The target is a putative dinitrogenase iron-molybdenum cofactor biosynthesis protein from Megalodesulfovibrio gigas, possibly one domain of it: MRVCLATYGDRMASLLENASELRFYESRAGELDSRGFIPMPRGGPSALAETLHAAGIRSLVCGAVAESYAEHLQRAGIRLSPWIAGNVDHVLEAWLANTLEKLTMPGRRRK

The starting binder is a 118-residue nanobody: EVQLQASGGGLVQPGGSLRLSCAASGITVSTYVMSWYRQAPGKQREVVATILPNGITSYQDSVEGRFTISRDMAKNTVYLQMNSLKPEDTAVYFCNAWSPASPGDDYWGQGTQVTVSS

Predicted complex (target, then binder):
Amino acid sequence: MRVCLATYGDRMASLLENASELRFYESRAGELDSRGFIPMPRGGPSALAETLHAAGIRSLVCGAVAESYAEHLQRAGIRLSPWIAGNVDHVLEAWLANTLEKLTMPGRRRK
Amino acid sequence: EVQLQASGGGLVQPGGSLRLSCAASGITVSTYVMSWYRQAPGKQREVVATILPNGITSYQDSVEGRFTISRDMAKNTVYLQMNSLKPEDTAVYFCNAWSPASPGDDYWGQGTQVTVSS
């Protein structure tokens, strides 16, 4: 399985649009492999979706994202795990364990 | 066998320009995600510029407007044109390739030193 994290330094970017890097990861048999990273592309959700598709990625974990931005990505076939906060290592652990919801920003958790 | 050979580094004064080259063999640069990274002494390696198979480019904020990544398909080579160089651009520069279609390890070139100093 492959995933992209939208990051700023060693943490999830608080706002998707302010990410400095897109970091790519692959999980095989529960093992995590880093698969490179690129600078965050400019040009809004259209450019981001094209970038992810060209990099062979269909899943994005990010922080805060506007509803219209998220809808654009979803219409472009990107599976979105939004409103996720924390250190990249903690987010990756939660992704591997399928527990990302536990890292959802306060006020955005579903109950 | 995949080989990436980076060249074109050197010593340049602030405000100067350099063009780095990454000559590839064993892969076709147009089907890979091609990136330039840099690493300054005591710092983590960082991505500077990327060109995707479909030609989309992206740049680190600190170099956007000054650096340009490009490809020459006939020479199977990726370039980094670096203009308006600053002392902060001093680093070893590496080219990197990975395939979005096939999972696996990425390929790294040897570094080329860029030094911006008066």

Residues are numbered sequentially along each chain, not by an antibody scheme. The target site combines strands, bearing Arg2, Glu21, Phe24, Glu26, Arg28 and Ser34 through Pro39, with a helical surface that includes Glu50, Ala54 and Ala55. Initially, the binder's framework and CDR2 cover target Phe37 to Pro39, while CDR2 and CDR3 meet the helix. All structures and binding outcomes here are computed, and none is measured. Each mutant is compared with the parent sequence, meaning the best design so far.

## Mutant 1

What happens when CDR2 takes on T50N/P53E?

Result: The mutant is predicted to bind far worse, and no reliable pose emerges. In the parent, binder Thr50 rests on target Ile38 and binder Pro53 grazes target Ala54. More polar side chains may suit these nonpolar neighbours poorly, though either substitution could be responsible.

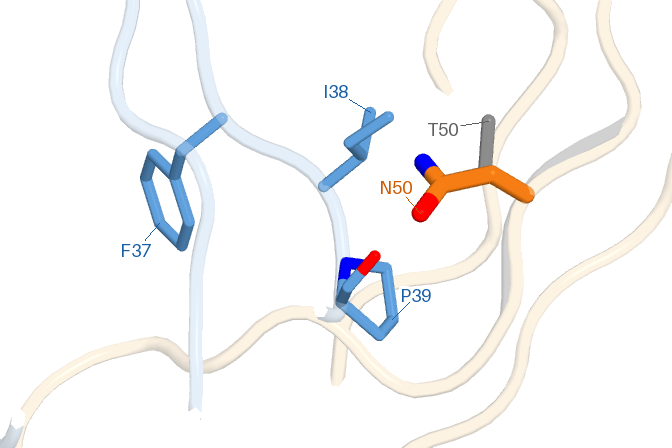
T50N, overlaid on the parent pose near target Phe37, Ile38 and Pro39, with the old side chain gray, the new one orange and target residues blue. Each close-up shows one of several predicted models, with close polar atoms joined by dashes; the text goes by what most predictions agree on, which may be fewer bonds.

## Mutant 2

How does I56A/D105Q, in CDR2 and CDR3, compare?

Result: The modelled interaction gets weaker. Binder Ile56 lies against target Glu50, whereas alanine only brushes target Ile38. The pose shifts, and binder Tyr37 loses its hold on target Phe37. Binder position 105 has no lasting contact either way, so lost packing at 56 is a plausible cause.

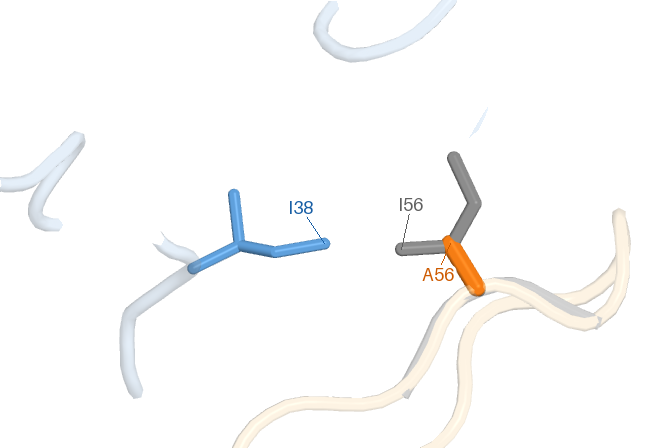
I56A near target Ile38, with the old binder overlaid on the new pose.

## Mutant 3

What does P100L/G104S do to CDR3?

Result: It is expected to hurt badly, leaving no trustworthy pose. Binder Pro100 sits on target Ala54 and Ala55, and the backbones of binder Pro100 and Gly104 hydrogen-bond to target Arg2 and Arg35, respectively. Proline and glycine have unusual backbone preferences, so replacing them may distort the loop.

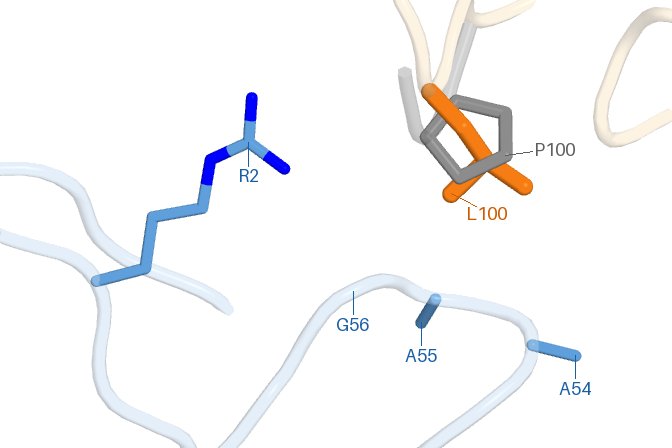
P100L beside target Arg2, Ala54, Ala55 and Gly56.

## Mutant 4

What follows from I56P/W98Y, in CDR2 and CDR3?

Result: This mutant is predicted to bind better and becomes the parent. Binder Trp98 lies on target Phe24 and Ala55; tyrosine instead packs against target Arg2 and Arg35 and hydrogen-bonds to the Ala55 backbone. A ring with a polar tip seems suited to these surroundings. In the shifted pose, binder position 56 trades target Glu50 for Ile38, a natural partner for nonpolar proline. Binder Tyr37 moves its hydrogen bond from the backbone of target Phe37 to that of Ser34.

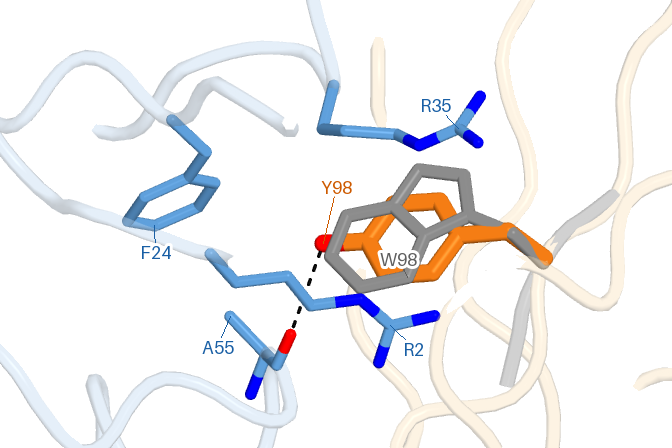
W98Y among target Arg2, Phe24, Arg35 and Ala55, with the old binder overlaid on the new pose.

## Mutant 5

How do the neighbouring CDR2 substitutions S58H/Y59F fare?

Result: The modelled interaction gets stronger, and both are carried forward. Binder Ser58 hydrogen-bonds to the target Phe37 backbone and touches Phe37 and Ile38. Histidine reaches further, bonding to target Glu21 and extending the packing to Pro39. Binder position 59 only skims target Phe37 with either ring. Binder Tyr37 and Thr50 also gain hydrogen bonds, so the benefit may be spread out.

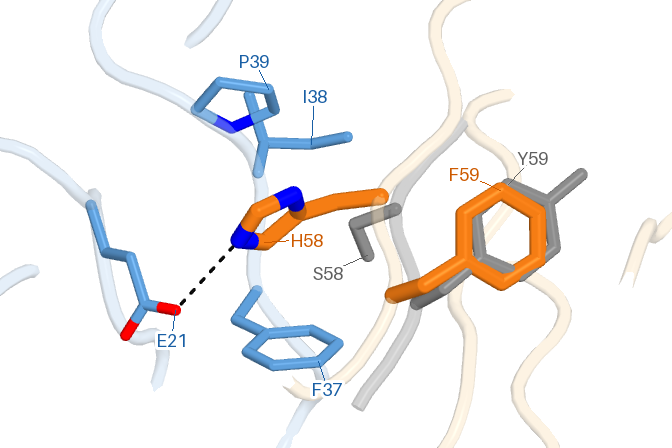
S58H/Y59F beside target Glu21, Phe37, Ile38 and Pro39.

## Mutant 6

What is the effect of P56H/G104P, in CDR2 and CDR3?

Result: The mutant is far inferior by the score. Binder His56 gives up proline's contact with target Ile38 and hydrogen-bonds to target Glu50. Binder Gly104 bonds through its backbone to target Glu26 and Arg28; proline, lacking an amide hydrogen, merely leans on Arg2 and Glu26. The pose shifts and binder Tyr37 leaves target Ser34. The new contacts apparently cannot repay these losses.

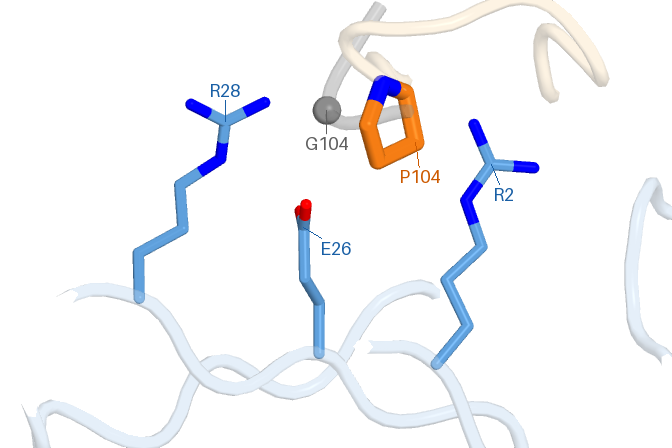
G104P near target Arg2, Glu26 and Arg28, with the old binder overlaid on the new pose.

## Mutant 7

Does H58N/Y98W, in CDR2 and CDR3, help or hurt?

Result: Predicted binding is much worse. Binder Asn58 keeps histidine's hydrogen bond to target Glu21 but no longer packs against it. Binder Trp98 bonds to target Glu26 and adds packing on Phe24 and Ile57, yet loses tyrosine's hydrogen bonds to the target Arg35 and Ala55 backbones. Those bonds may matter more than a larger contact surface.

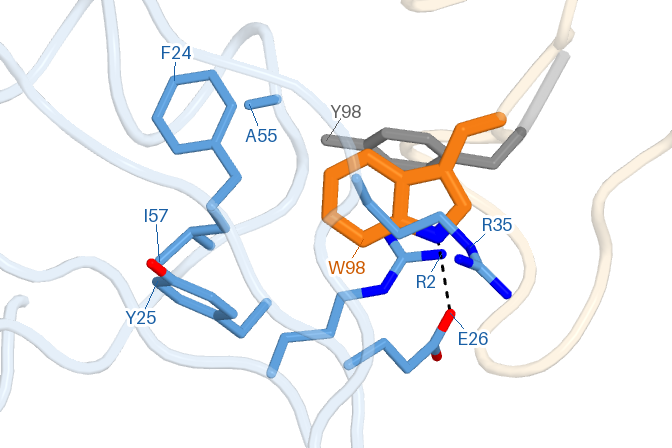
Y98W among target Arg2, Phe24, Tyr25, Glu26, Arg35, Ala55 and Ile57.

## Mutant 8

What comes of P53M/S99W, in CDR2 and CDR3?

Result: The modelled interaction is far weaker, with no dependable pose. Binder Pro53 lightly touches target Ala54, and the backbone of binder Ser99 hydrogen-bonds to target Arg2. Tryptophan might crowd that approach, or losing proline might loosen CDR2.

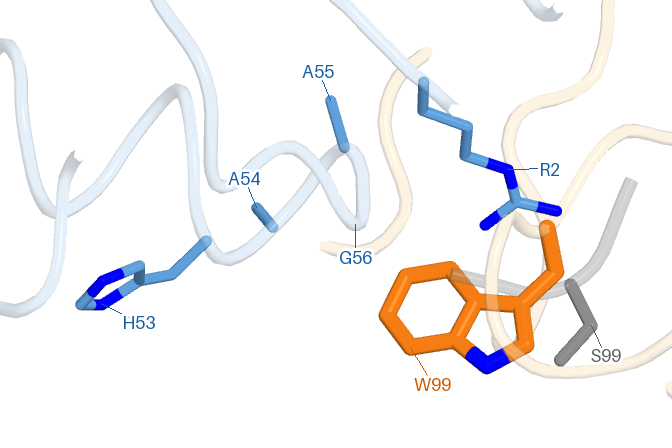
S99W, overlaid on the parent pose near target Arg2, His53, Ala54, Ala55 and Gly56.

## Mutant 9

How does the binder respond to L52I/P103L, in CDR2 and CDR3?

Result: It is predicted to bind much worse, and its placement becomes uncertain. Binder Leu52 bridges target Ile38 and Ala55. Isoleucine is similarly hydrophobic but branches nearer the backbone, which may spoil the fit. Binder Pro103 hardly meets target Arg2 and Glu26, though it could shape CDR3.

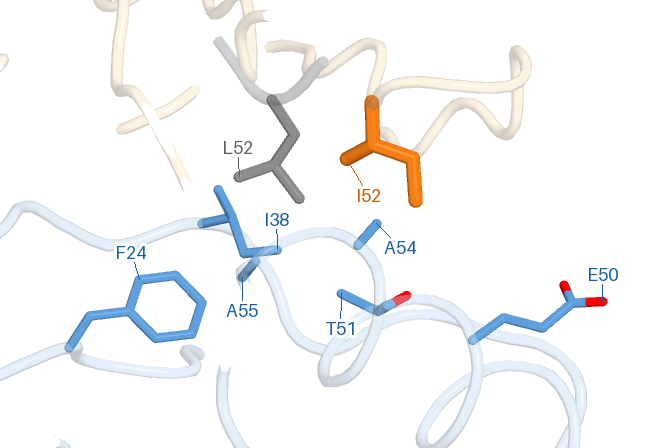
L52I among target Phe24, Ile38, Glu50, Thr51, Ala54 and Ala55.

## Mutant 10

What does N54H/H58L do in CDR2?

Result: The pair is expected to hurt greatly, and no convincing pose is found. Leucine cannot reproduce binder His58's hydrogen bond to target Glu21, and its branched shape may fit poorly. Binder Asn54 only grazes target Glu50 and Ala54, but its replacement could contribute.

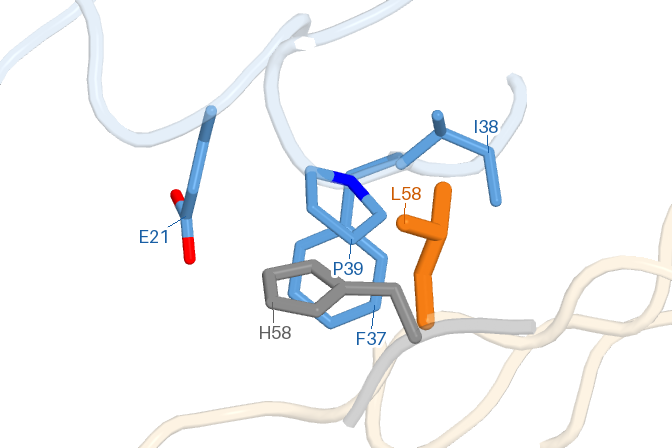
H58L, overlaid on the parent pose near target Glu21, Phe37, Ile38 and Pro39.

## Mutant 11

Where does H58G/A101Y, in CDR2 and CDR3, leave the design?

Result: It is superior by the score and becomes the parent. Binder Gly58 abandons histidine's bond to target Glu21 and only brushes Phe37, Ile38 and Pro39. Binder position 101 has no lasting contact as alanine or tyrosine. Elsewhere, binder Val47 gains packing on target Ser34 and Gly36, and binder Pro53 on target Ala54, while binder Tyr37 loses some contacts. Removing a side chain may let the surfaces settle differently, but the contacts do not clearly explain the gain.

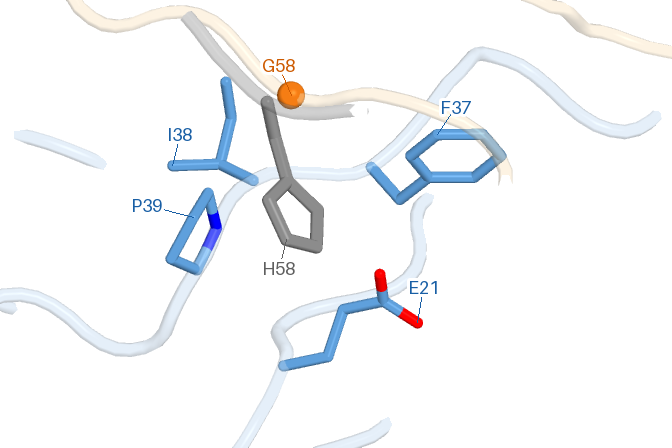
H58G beside target Glu21, Phe37, Ile38 and Pro39.

## Mutant 12

What if P56I/F59Y restores the starting residues at these CDR2 positions?

Result: The mutant is predicted to bind worse. Binder position 56 still packs on target Ile38, and binder position 59 still skims target Glu21 and Phe37. Contacts offer no explanation here, though proline's rigidity might be useful.

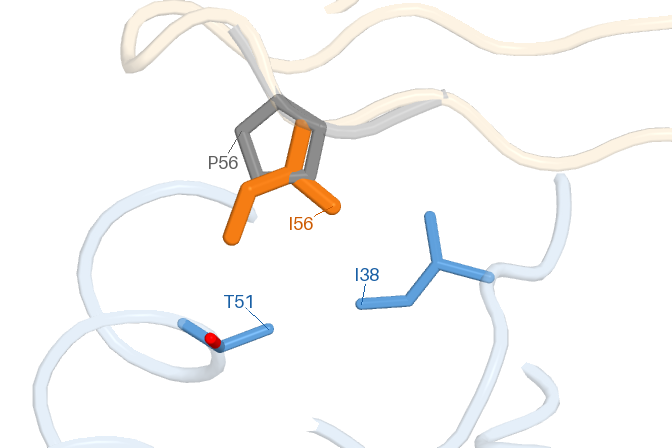
P56I near target Ile38 and Thr51.

## Mutant 13

How does CDR3 fare with Y98K/G104L?

Result: The modelled interaction weakens. Binder Lys98 forms a salt bridge with target Glu26, but sits near the like charges of target Arg28 and Arg35 and loses tyrosine's packing and its bond to target Ala55. Binder Leu104 drops glycine's backbone bond to target Arg28. The salt bridge seems poor compensation.

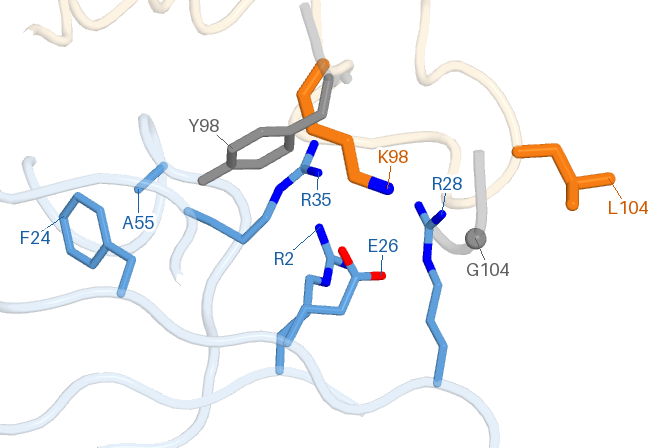
Y98K/G104L among target Arg2, Phe24, Glu26, Arg28, Arg35 and Ala55.

## Mutant 14

What is the outcome of G58L/S102R, in CDR2 and CDR3?

Result: By the score, it is greatly inferior. Where glycine makes only light contact, binder Leu58 packs on target Phe24, Phe37 and Ile38. However, the pose shifts, and binder Tyr37 and Val47 lose their hold around target Ser34, suggesting that leucine displaces the framework. Binder Arg102 finds no steady partner and might be repelled by target Arg2, which serine grazes.

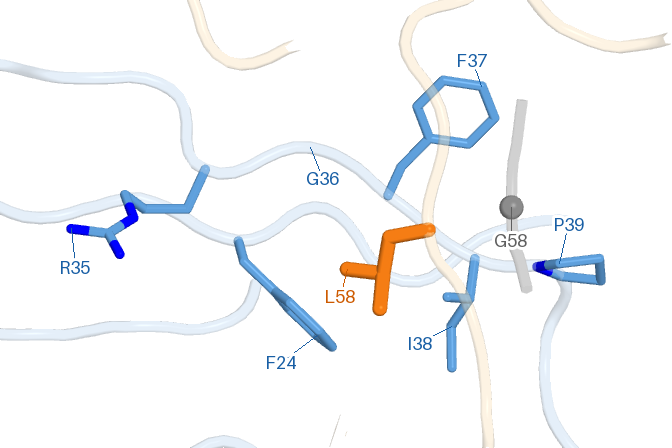
G58L near target Phe24, Arg35, Gly36, Phe37, Ile38 and Pro39.

## Mutant 15

What does F59I/D106P, in CDR2 and CDR3, bring?

Result: Predicted binding is about the same, and the parent is retained. Binder Pro106 loses aspartate's salt bridges to target Arg28 and Arg35 but still packs on Arg35. Binder position 59 stays peripheral. The salt bridges therefore look dispensable, unless something offsets their loss, such as binder Pro100's new contact with target Ala55.

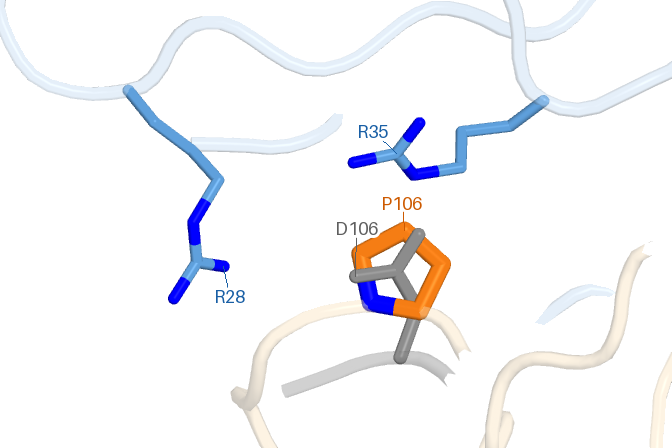
D106P beside target Arg28 and Arg35.

## Mutant 16

What happens with S35R/G58S, in CDR1 and CDR2?

Result: The mutant is predicted to bind far worse and has no credible pose. Binder Ser35 lies just within reach of target Arg35, so arginine could bring crowding and repulsion. Serine at binder position 58, near target Phe37, allows a pose in earlier designs, making S35R the likelier culprit.

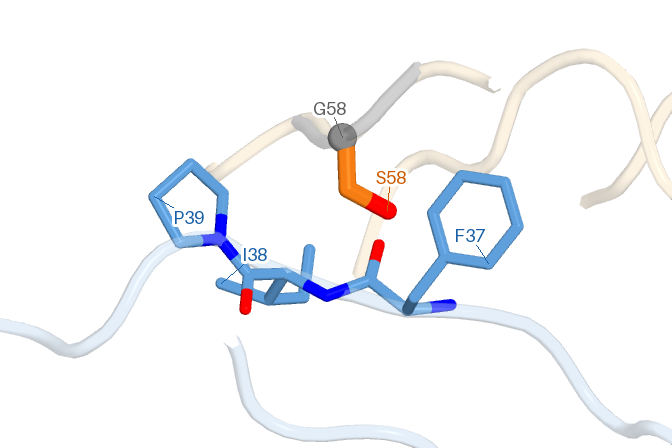
G58S, overlaid on the parent pose near target Phe37, Ile38 and Pro39.

## Mutant 17

How do two tryptophans, P56W/Y98W, perform in CDR2 and CDR3?

Result: They are expected to hurt. Binder Trp56 keeps proline's contact with target Ile38 and adds Pro41. Binder Trp98 again reaches target Phe24, Glu26 and Ile57 but loses tyrosine's bond to the Ala55 backbone, and binder Leu52 also leaves target Ala55. As in mutant 7, broader packing may not make up for losing that anchor.

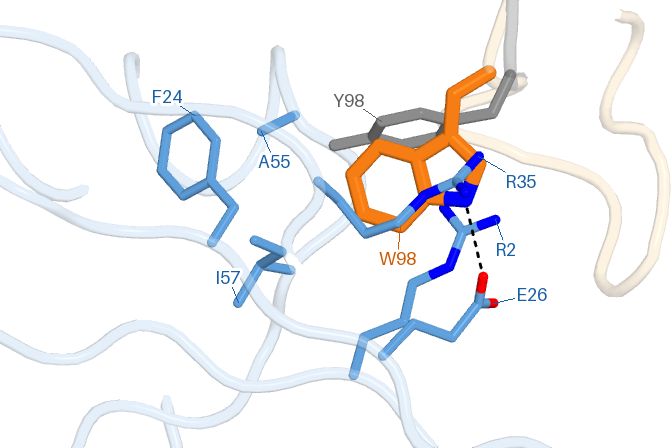
Y98W among target Arg2, Phe24, Glu26, Arg35, Ala55 and Ile57.

## What the target wants

The overall best design is mutant 11: EVQLQASGGGLVQPGGSLRLSCAASGITVSTYVMSWYRQAPGKQREVVATILPNGPTGFQDSVEGRFTISRDMAKNTVYLQMNSLKPEDTAVYFCNAYSPYSPGDDYWGQGTQVTVSS

It carries I56P/S58G/Y59F/W98Y/A101Y relative to the start and is predicted to bind far better, with a confidently modelled interface.

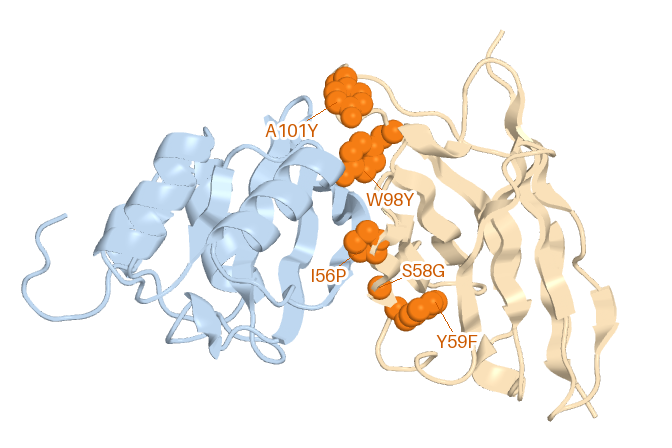
The final complex, with the target pale blue, the binder pale orange and side chains that differ from the start as orange spheres.

Because the substitutions come in pairs, preferences at single positions are inferences. In CDR3, the predictions favor tyrosine at 98, packing against target Arg2 and Arg35 and hydrogen-bonding to the Ala55 backbone. They also favor keeping binder Ser99 and Gly104, whose backbones bond to target Arg2 and Arg28, and binder Pro100 against target Ala54. The salt bridges of binder Asp106 appear less important.

In CDR2, the predictions favor compact, largely nonpolar residues: Thr50 on target Gly36, and Leu52, Pro53 and Pro56 across target Ile38, Ala54 and Ala55. Binder position 58 does best as glycine, with histidine also workable. Framework Tyr37 and Val47, unchanged throughout, hold the target strand from Ser34 to Phe37.

The predictions argue against leucine at binder position 58, tryptophan or lysine at 98, replacing binder Pro56 or Gly104, and adding positive charge near the target's arginines. They favor preserving the pose and its backbone hydrogen bonds over simply adding bulk.